# Designing a minibinder for a Psychroflexus DUF4843 domain-containing protein

Target sequence: MKHISRLIVLLLLTSPFISCDDYEDFEEDRDTVVGFSRVLGSSNVNLDPGDSRDKTAVVFVSDVSNSERSFGIEIDTEENEITTDNFTFDSQVIIPANERTAEITITVTNNSLPIESQRIAIKIVNSPNYVTGGNAGLNSRTR

Starting binder sequence: SDEEEELILKFVDKYPIIEIFLNAGGDAKSLREILSSIPGVDSIEDLENLTDAQVEQLYDKAARWIREKQQQ

Folding the sequences together gives this model.
Amino acid sequence: MKHISRLIVLLLLTSPFISCDDYEDFEEDRDTVVGFSRVLGSSNVNLDPGDSRDKTAVVFVSDVSNSERSFGIEIDTEENEITTDNFTFDSQVIIPANERTAEITITVTNNSLPIESQRIAIKIVNSPNYVTGGNAGLNSRTR
Amino acid sequence: SDEEEELILKFVDKYPIIEIFLNAGGDAKSLREILSSIPGVDSIEDLENLTDAQVEQLYDKAARWIREKQQQ
Repeated sequence: MKHISRLIVLLLLTSPFISCDDYEDFEEDRDTVVGFSRVLGSSNVNLDPGDSRDKTAVVFVSDVSNSERSFGIEIDTEENEITTDNFTFDSQVIIPANERTAEITITVTNNSLPIESQRIAIKIVNSPNYVTGGNAGLNSRTR
Repeated sequence: SDEEEELILKFVDKYPIIEIFLNAGGDAKSLREILSSIPGVDSIEDLENLTDAQVEQLYDKAARWIREKQQQ
């Protein structure tokens, strides 16, 4: 009778359990925070009428993913004081796979900038999939 | 202390997670607690020369702290 044959089947069944160790590299319980770091260079953008300047803002994400990730960017209506004819920004950012940061551009153009310095503010779009933190802000006026 | 908080602010450009942590209600005490839980890290000054593995732990622990704070 064939007890050896049943042992061979049991040994074959145990091999898939070693391959299932790849499951340990897949973490589902992560805390994800996404937000802006400080704008690169000076946060003051003071322009003569008709002039423009590009500023770089850095988006940071607290964890790493094997796939690229995209986050929406919108005006922070609670903190933004400058009218939208005076600035544009990338409406999304893509964080490359295996990275934590990416850059976006804010372009300030003096179409109607105020005489007194006022705030430009943008933020990451809220989502139940992550916690947002920090806005990107500039102070801007006409010269 | 004022000196300690000024020191922490020097590192927010290097480690953006620290600025988010401070805006969520973190302070020097809570940052020291996070840092002391990372093997080989003893003080805020050690932020200047973290290894890649220590940086990864800083990001993970700070993010967990921020999320837990937001759930209170």

All structures and outcomes here are computed predictions, judged where the two proteins meet, and none is measured.

## 1. p.Glu56Tyr

Problem: The starting binder is the first reference, the design a mutant must beat. What does p.Glu56Tyr, in its helix 5, do?

Solution: The mutant is predicted to bind worse and is discarded. Binder Glu56 only grazes target Arg100, yet with tyrosine the binder cannot be reliably placed on the target. The bulky ring or the lost charge may be responsible.

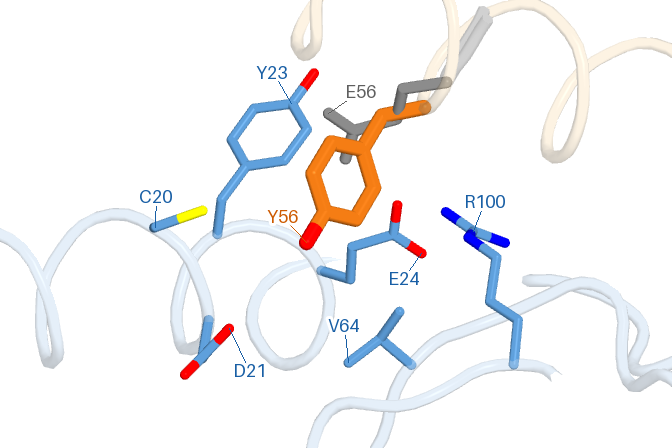
Binder mutation p.Glu56Tyr with target Tyr23, Val64 and Arg100, showing the old side chain in gray, the new in orange and target residues in blue. Dashes in these pictures mark polar contacts in a single prediction; the text counts only contacts that most of the models share.

## 2. p.Asn23Glu/p.Glu56Thr

Problem: How does the binder fare with p.Asn23Glu/p.Glu56Thr, which moves an acidic group from helix 5 to helix 2?

Solution: The pair is predicted to stabilize the complex and becomes the reference. Before and after, binder position 23 brushes target Gly134 and position 56 brushes Arg100, while binder Ile20 loses contact with Gly35. These contacts do not explain the gain, and neither mutation can be credited alone.

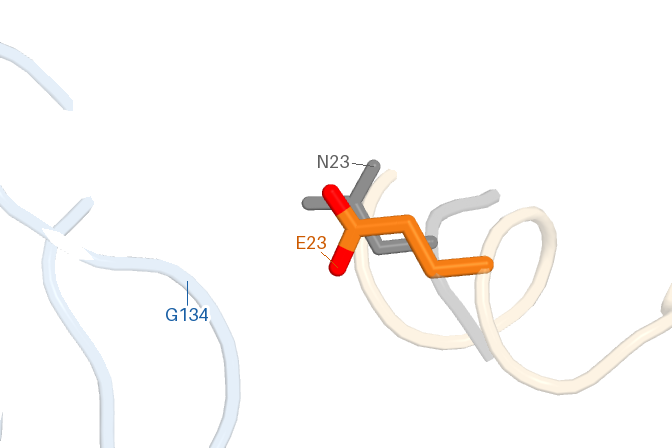
Binder mutation p.Asn23Glu with target Gly134.

## 3. p.Ile20Met/p.Arg67Phe

Problem: What follows from p.Ile20Met/p.Arg67Phe, in helices 2 and 5?

Solution: Predicted binding is much worse, with no dependable arrangement of the complex. In the reference, binder Ile20 rests against target Val33, Phe60 and Gly133, while binder Arg67 contacts Val131 and forms a salt bridge with Asp31. Phenylalanine cannot make that bridge, and methionine is more flexible than isoleucine, so either could contribute.

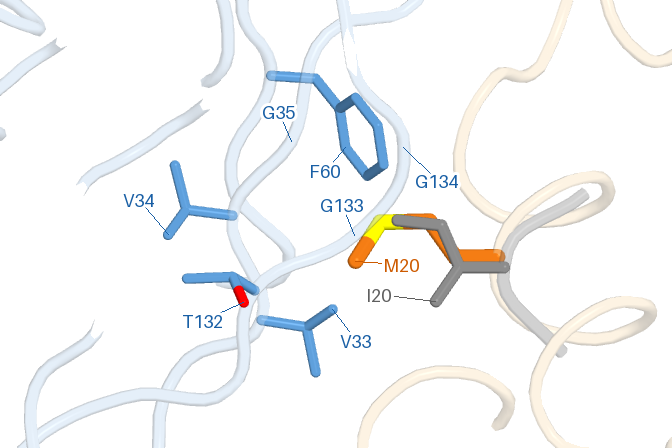
Binder mutation p.Ile20Met with target Val33, Phe60 and Gly133.

## 4. p.Ile20Ala

Problem: What if p.Ile20Ala trims this helix 2 side chain to a methyl group?

Solution: The mutation is predicted to destabilize the complex greatly, leaving the binder's position uncertain. Alanine probably cannot cover the nonpolar patch that isoleucine occupies on target Val33, Phe60 and Gly133.

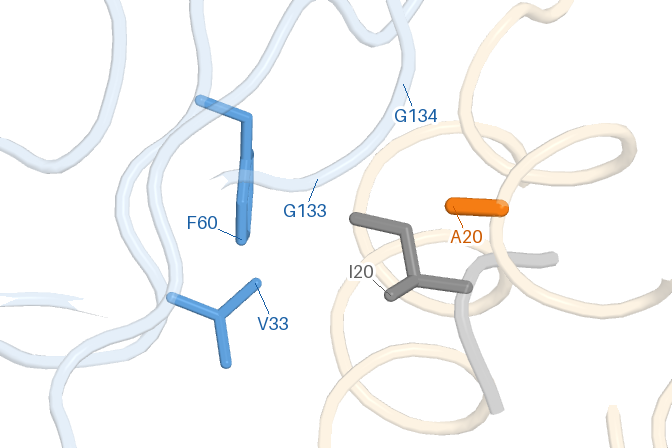
Binder mutation p.Ile20Ala with target Val33, Phe60, Gly133 and Gly134.

## 5. p.Thr56Val

Problem: In helix 5, p.Thr56Val swaps a hydroxyl for a methyl group. What is the effect?

Solution: This mutant is predicted to bind far worse, and no reliable binding mode emerges. Binder Thr56 only skims target Arg100, so contacts say little about why. Since valine has nearly the same shape, polarity may matter at this edge of the interface.

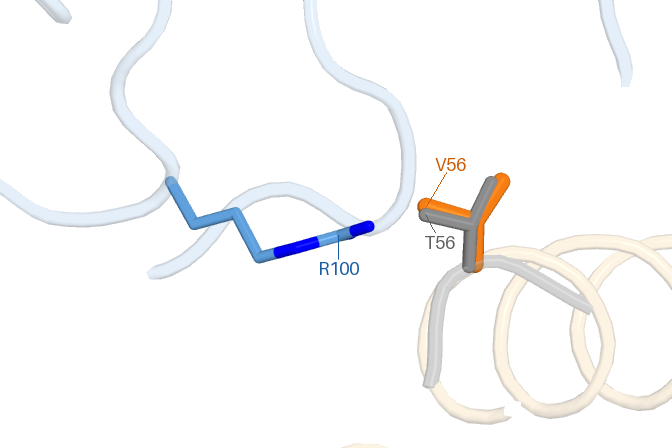
Binder mutation p.Thr56Val overlaid on the reference pose, with target Arg100.

## 6. p.Ile66Glu

Problem: How does the complex respond to p.Ile66Glu, which adds a charge to helix 5?

Solution: A large destabilization is predicted, and the binder has no clear docking position. Binder Ile66 lies against Val33 in a target loop. Glutamate would put a charge beside that hydrocarbon side chain, probably giving up water without gaining a partner.

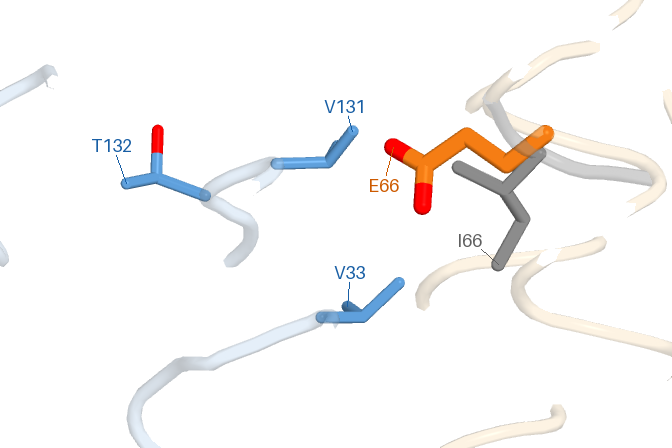
Binder mutation p.Ile66Glu overlaid on the reference pose, with target Val33, Val131 and Thr132.

## 7. p.Ile20Thr

Problem: Threonine shares isoleucine's branch near the backbone. What does p.Ile20Thr do in helix 2?

Solution: The binder is predicted to bind much worse and cannot be placed with confidence. Threonine is shorter and more polar, which likely suits target Val33, Phe60 and Gly133 poorly. Branching alone does not appear to be enough.

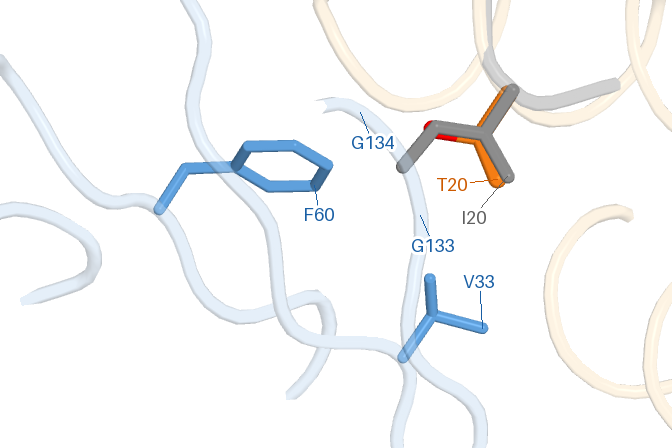
Binder mutation p.Ile20Thr overlaid on the reference pose, with target Val33, Phe60 and Gly133.

## 8. p.Tyr59Gln/p.Ala63Asn

Problem: What comes of p.Tyr59Gln/p.Ala63Asn, placing amides on neighboring turns of helix 5?

Solution: Together they are predicted to destabilize the complex severely, and its geometry becomes uncertain. In the reference, binder Tyr59 meets target Phe60, Ser62 and Arg100, and binder Ala63 sits against Asp31 and Val33. Glutamine gives up a broad aromatic surface and asparagine may crowd a close fit, but the effects cannot be separated.

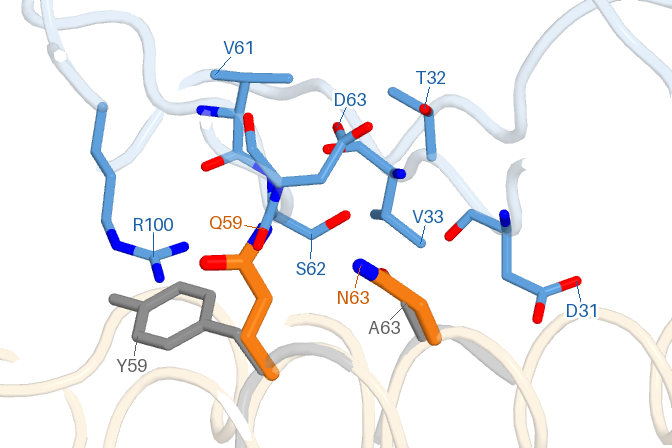
Binder mutations p.Tyr59Gln/p.Ala63Asn overlaid on the reference pose, with target Asp31, Val33, Ser62 and Arg100.

## 9. p.Arg64Gln

Problem: With p.Arg64Gln, a charged helix 5 residue becomes neutral but stays polar. How does it fare?

Solution: Far worse binding is predicted, without a trustworthy pose. Binder Arg64 lies against target Asp31 and forms a salt bridge with it. Glutamine can hydrogen bond but cannot pair charges, which suggests this bridge matters even with binder Arg67 still present.

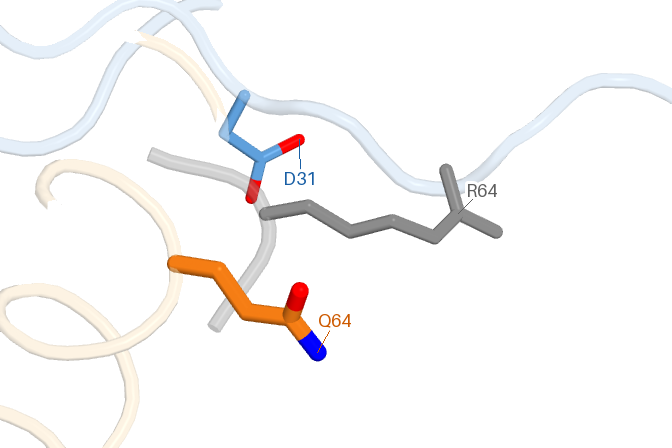
Binder mutation p.Arg64Gln with target Asp31.

## 10. p.Pro16Leu

Problem: What happens when p.Pro16Leu replaces a proline in helix 2?

Solution: The complex is predicted to be strongly destabilized, with the binder's placement unresolved. Binder Pro16 nestles against Ser37 and Phe60 on the target's strands. Leucine is also nonpolar, so the loss may reflect its greater reach or the removal of proline's backbone constraint.

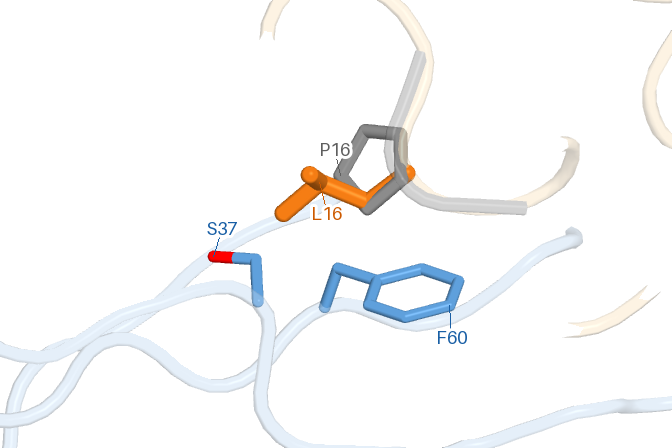
Binder mutation p.Pro16Leu overlaid on the reference pose, with target Ser37 and Phe60.

## 11. p.Ile20Phe

Problem: What does an aromatic ring do in helix 2, as in p.Ile20Phe?

Solution: This mutant is predicted to bind better and becomes the reference. Binder Phe20 keeps isoleucine's contacts with target Val33, Phe60 and Gly133 and extends to Gly35 and Phe36. Glycines leave the backbone exposed, plausibly offering a surface for a flat ring. Elsewhere, binder Arg67 gains a salt bridge with target Asp29, and binder Tyr59 loses touch with Ser62.

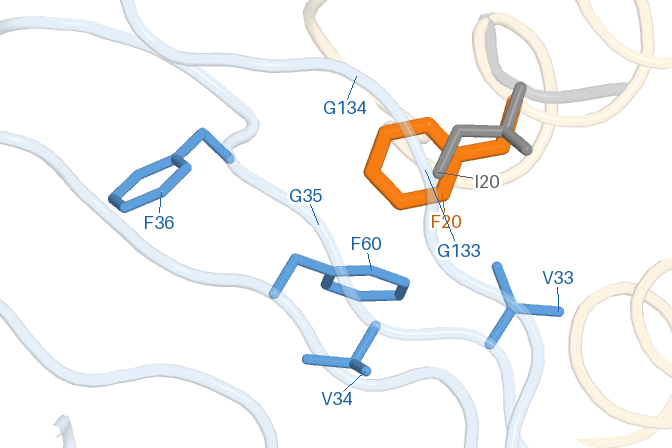
Binder mutation p.Ile20Phe with target Val33, Gly35, Phe36, Phe60 and Gly133.

## 12. p.Phe20Trp

Problem: What happens when p.Phe20Trp enlarges that ring?

Solution: Tryptophan is predicted to destabilize the complex greatly, so Phe20 stays. The new ring reaches target Val34 and Gly134 but gives up Phe36. Binder Pro16 and Ile17 both lose target Phe60, and Ile17 also loses Val33. The extra bulk seems to be accommodated at the expense of its helix 2 neighbors.

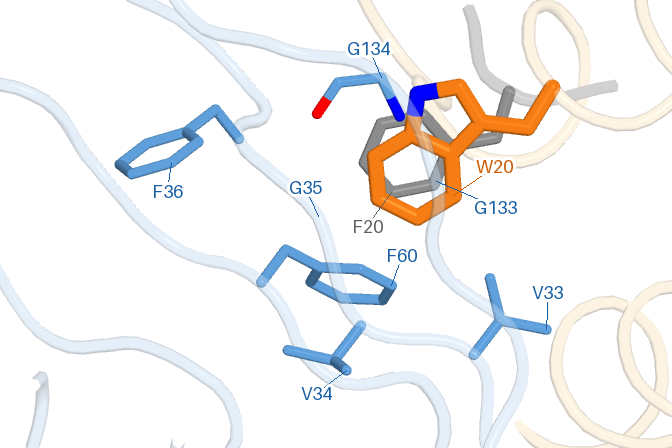
Binder mutation p.Phe20Trp with target Val33, Val34, Phe36, Phe60 and Gly134.

## 13. p.Leu31Ala

Problem: What is the effect of p.Leu31Ala, which shortens a side chain in the binder's helix 3?

Solution: The mutation is predicted to stabilize the complex and is carried into the new reference. Neither leucine nor alanine here contacts the target consistently, so the contacts offer no explanation. An indirect effect on how the binder's helices sit together is possible.

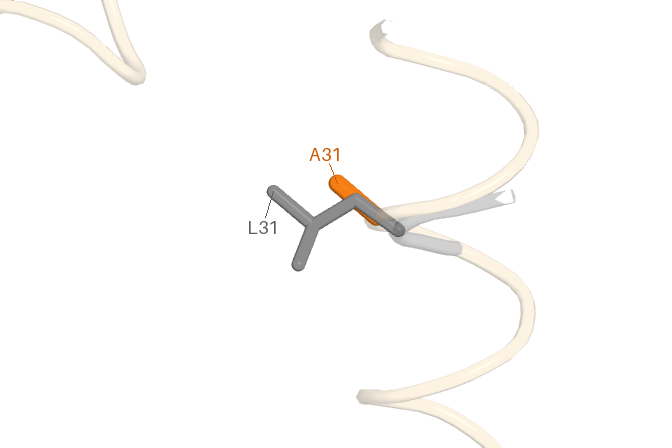
Binder mutation p.Leu31Ala, with no target residue near enough to be drawn.

## 14. p.Gln70Leu

Problem: How does p.Gln70Leu, a nonpolar substitution near the end of helix 5, compare with the reference?

Solution: It is predicted to bind worse. Binder Gln70 only brushes target Val131 and Thr132, whereas leucine settles against Val131. However, binder Pro16 trades target Ser37 and Phe60 for Val58 and Thr101, Ile17 picks up Ser62, and Phe20 loses Phe36. This rearrangement along helix 2 may outweigh the local gain.

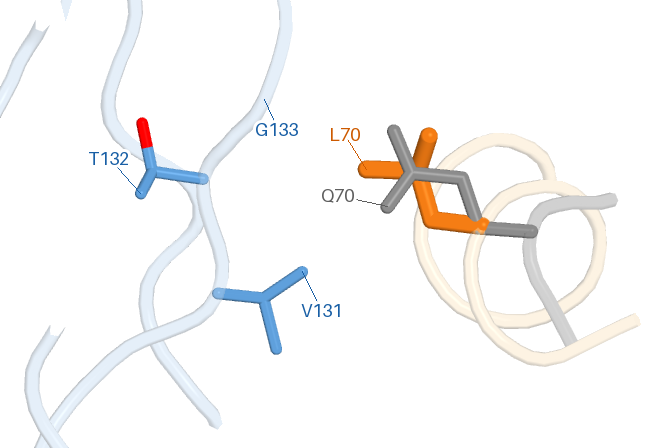
Binder mutation p.Gln70Leu, with the old binder overlaid on the new pose, beside target Val131, Thr132 and Gly133.

## 15. p.Phe20Gln/p.Ile66Tyr

Problem: What results when p.Phe20Gln/p.Ile66Tyr removes a ring from helix 2 and adds one to helix 5?

Solution: The prediction is much worse binding and no well-defined complex. In the reference, binder Phe20 covers target Val33, Gly35, Phe36, Gly133 and Gly134, and binder Ile66 also meets Val33. Glutamine may be too polar for that surface and tyrosine too bulky, though neither is tested alone.

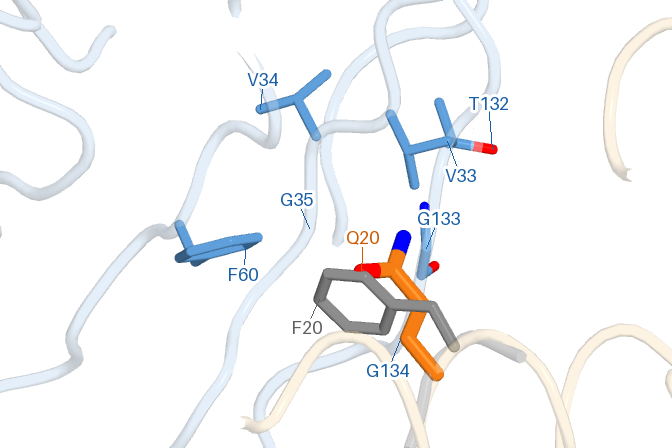
Binder mutation p.Phe20Gln overlaid on the reference pose, with target Val33, Gly35, Gly133 and Gly134.

## 16. p.Ile17Tyr/p.Phe20Thr

Problem: Within helix 2, p.Ile17Tyr/p.Phe20Thr moves the aromatic bulk back by a turn. What follows?

Solution: These mutations are predicted to destabilize the complex sharply, leaving the docking uncertain. Binder Ile17 normally touches target Val33 and Phe60, next to the surface under Phe20. Threonine at position 20 already fares poorly alone in mutant 7, so it could account for the loss, and tyrosine's part is unknown.

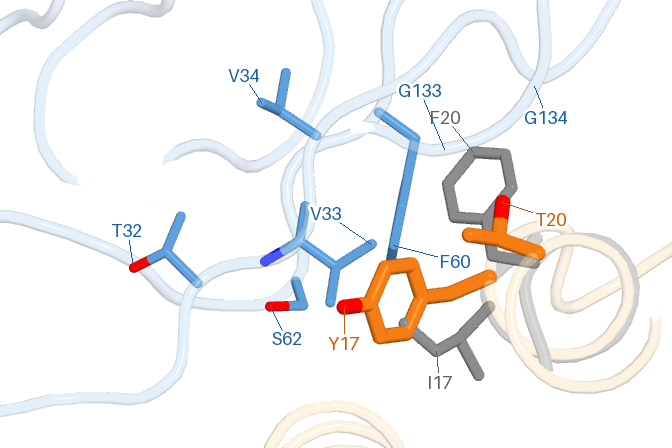
Binder mutations p.Ile17Tyr/p.Phe20Thr overlaid on the reference pose, with target Val33, Phe60, Ser62 and Gly133.

## 17. p.Ala63Tyr

Problem: What does p.Ala63Tyr do by placing a large side chain in helix 5?

Solution: The mutant is predicted to bind far worse, with no reliable fit to the target. Binder Ala63 already reaches target Asp31 with only a methyl group. Tyrosine probably has no room and may hold the helix away from that loop.

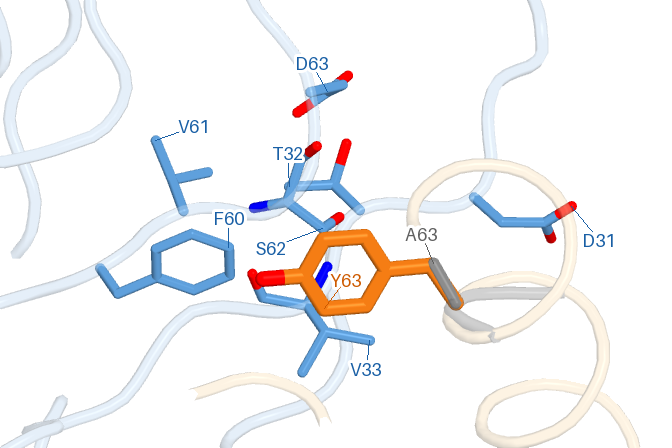
Binder mutation p.Ala63Tyr overlaid on the reference pose, with target Asp31, Val33 and Phe60.

## 18. p.Glu23Arg/p.Ile66Val

Problem: How does p.Glu23Arg/p.Ile66Val fare, reversing a charge in helix 2 and shortening a side chain in helix 5?

Solution: A large destabilization of the complex is predicted. Binder Glu23 only grazes target Gly133 and Gly134, while arginine presses against Gly134, and binder Val66 keeps isoleucine's contact with Val33. But the binder moves on the target, with its Phe20 losing Gly134 and its Ala63 losing Asp31. Either mutation could cause the displacement.

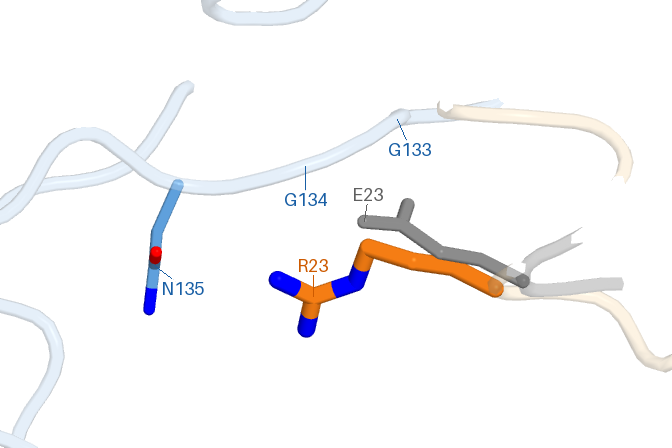
Binder mutation p.Glu23Arg with target Gly133, Gly134 and Asn135.

## 19. p.Ile66Thr

Problem: What happens with p.Ile66Thr, a small, uncharged polar substitution in helix 5?

Solution: Binding is predicted to be much worse, and the binder's position is again unclear. Threonine offers target Val33 less nonpolar surface than isoleucine does. Together with the glutamate result, this suggests that position 66 needs a substantial hydrophobic side chain.

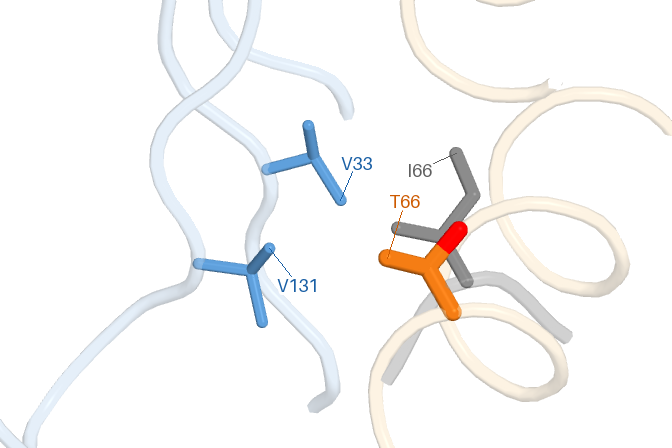
Binder mutation p.Ile66Thr overlaid on the reference pose, with target Val33 and Val131.

## What the predictions favor

The best design is mutant 13, carrying p.Ile20Phe/p.Asn23Glu/p.Leu31Ala/p.Glu56Thr. It is predicted to bind far better than the starting binder, with a confidently modelled interface.

Final binder sequence: SDEEEELILKFVDKYPIIEFFLEAGGDAKSAREILSSIPGVDSIEDLENLTDAQVTQLYDKAARWIREKQQQ

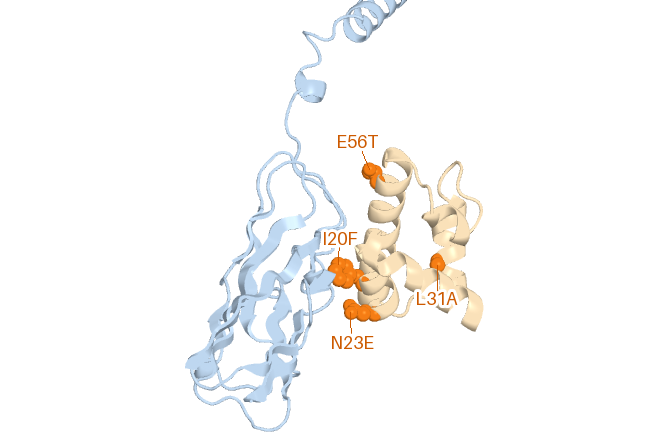
The whole final complex, with the target in pale blue, the binder in pale orange and side chains that differ from the start as orange spheres.

The predictions favor a closely fitted nonpolar surface on binder helix 2. Pro16 meets target Ser37 and Phe60, Ile17 meets Val33 and Phe60, and Phe20 spreads over Val33, Gly35, Phe36, Gly133 and Gly134. Phenylalanine is the best residue tried at position 20, apparently large enough to cover the patch without disturbing its neighbors.

On binder helix 5, they favor isoleucine at 66 against target Val33, a small residue at 63, and positive charge facing target Asp31, supplied by Arg64 and Arg67. Binder Tyr59, against target Phe60 and Arg100, also appears worth keeping, although it and Arg67 are changed only in paired mutations. The gains that come with binder Glu23, Thr56 and Ala31 have no clear explanation in the contacts.

The predictions disfavor small, polar or oversized residues at binder position 20, polar ones at 66, bulk at 63, and replacing Pro16 with leucine or Arg64 with glutamine. Even at the margins, valine or tyrosine at 56 and leucine at 70 are best avoided. An added contact appears to be a poor trade when it costs the existing fit along helix 2.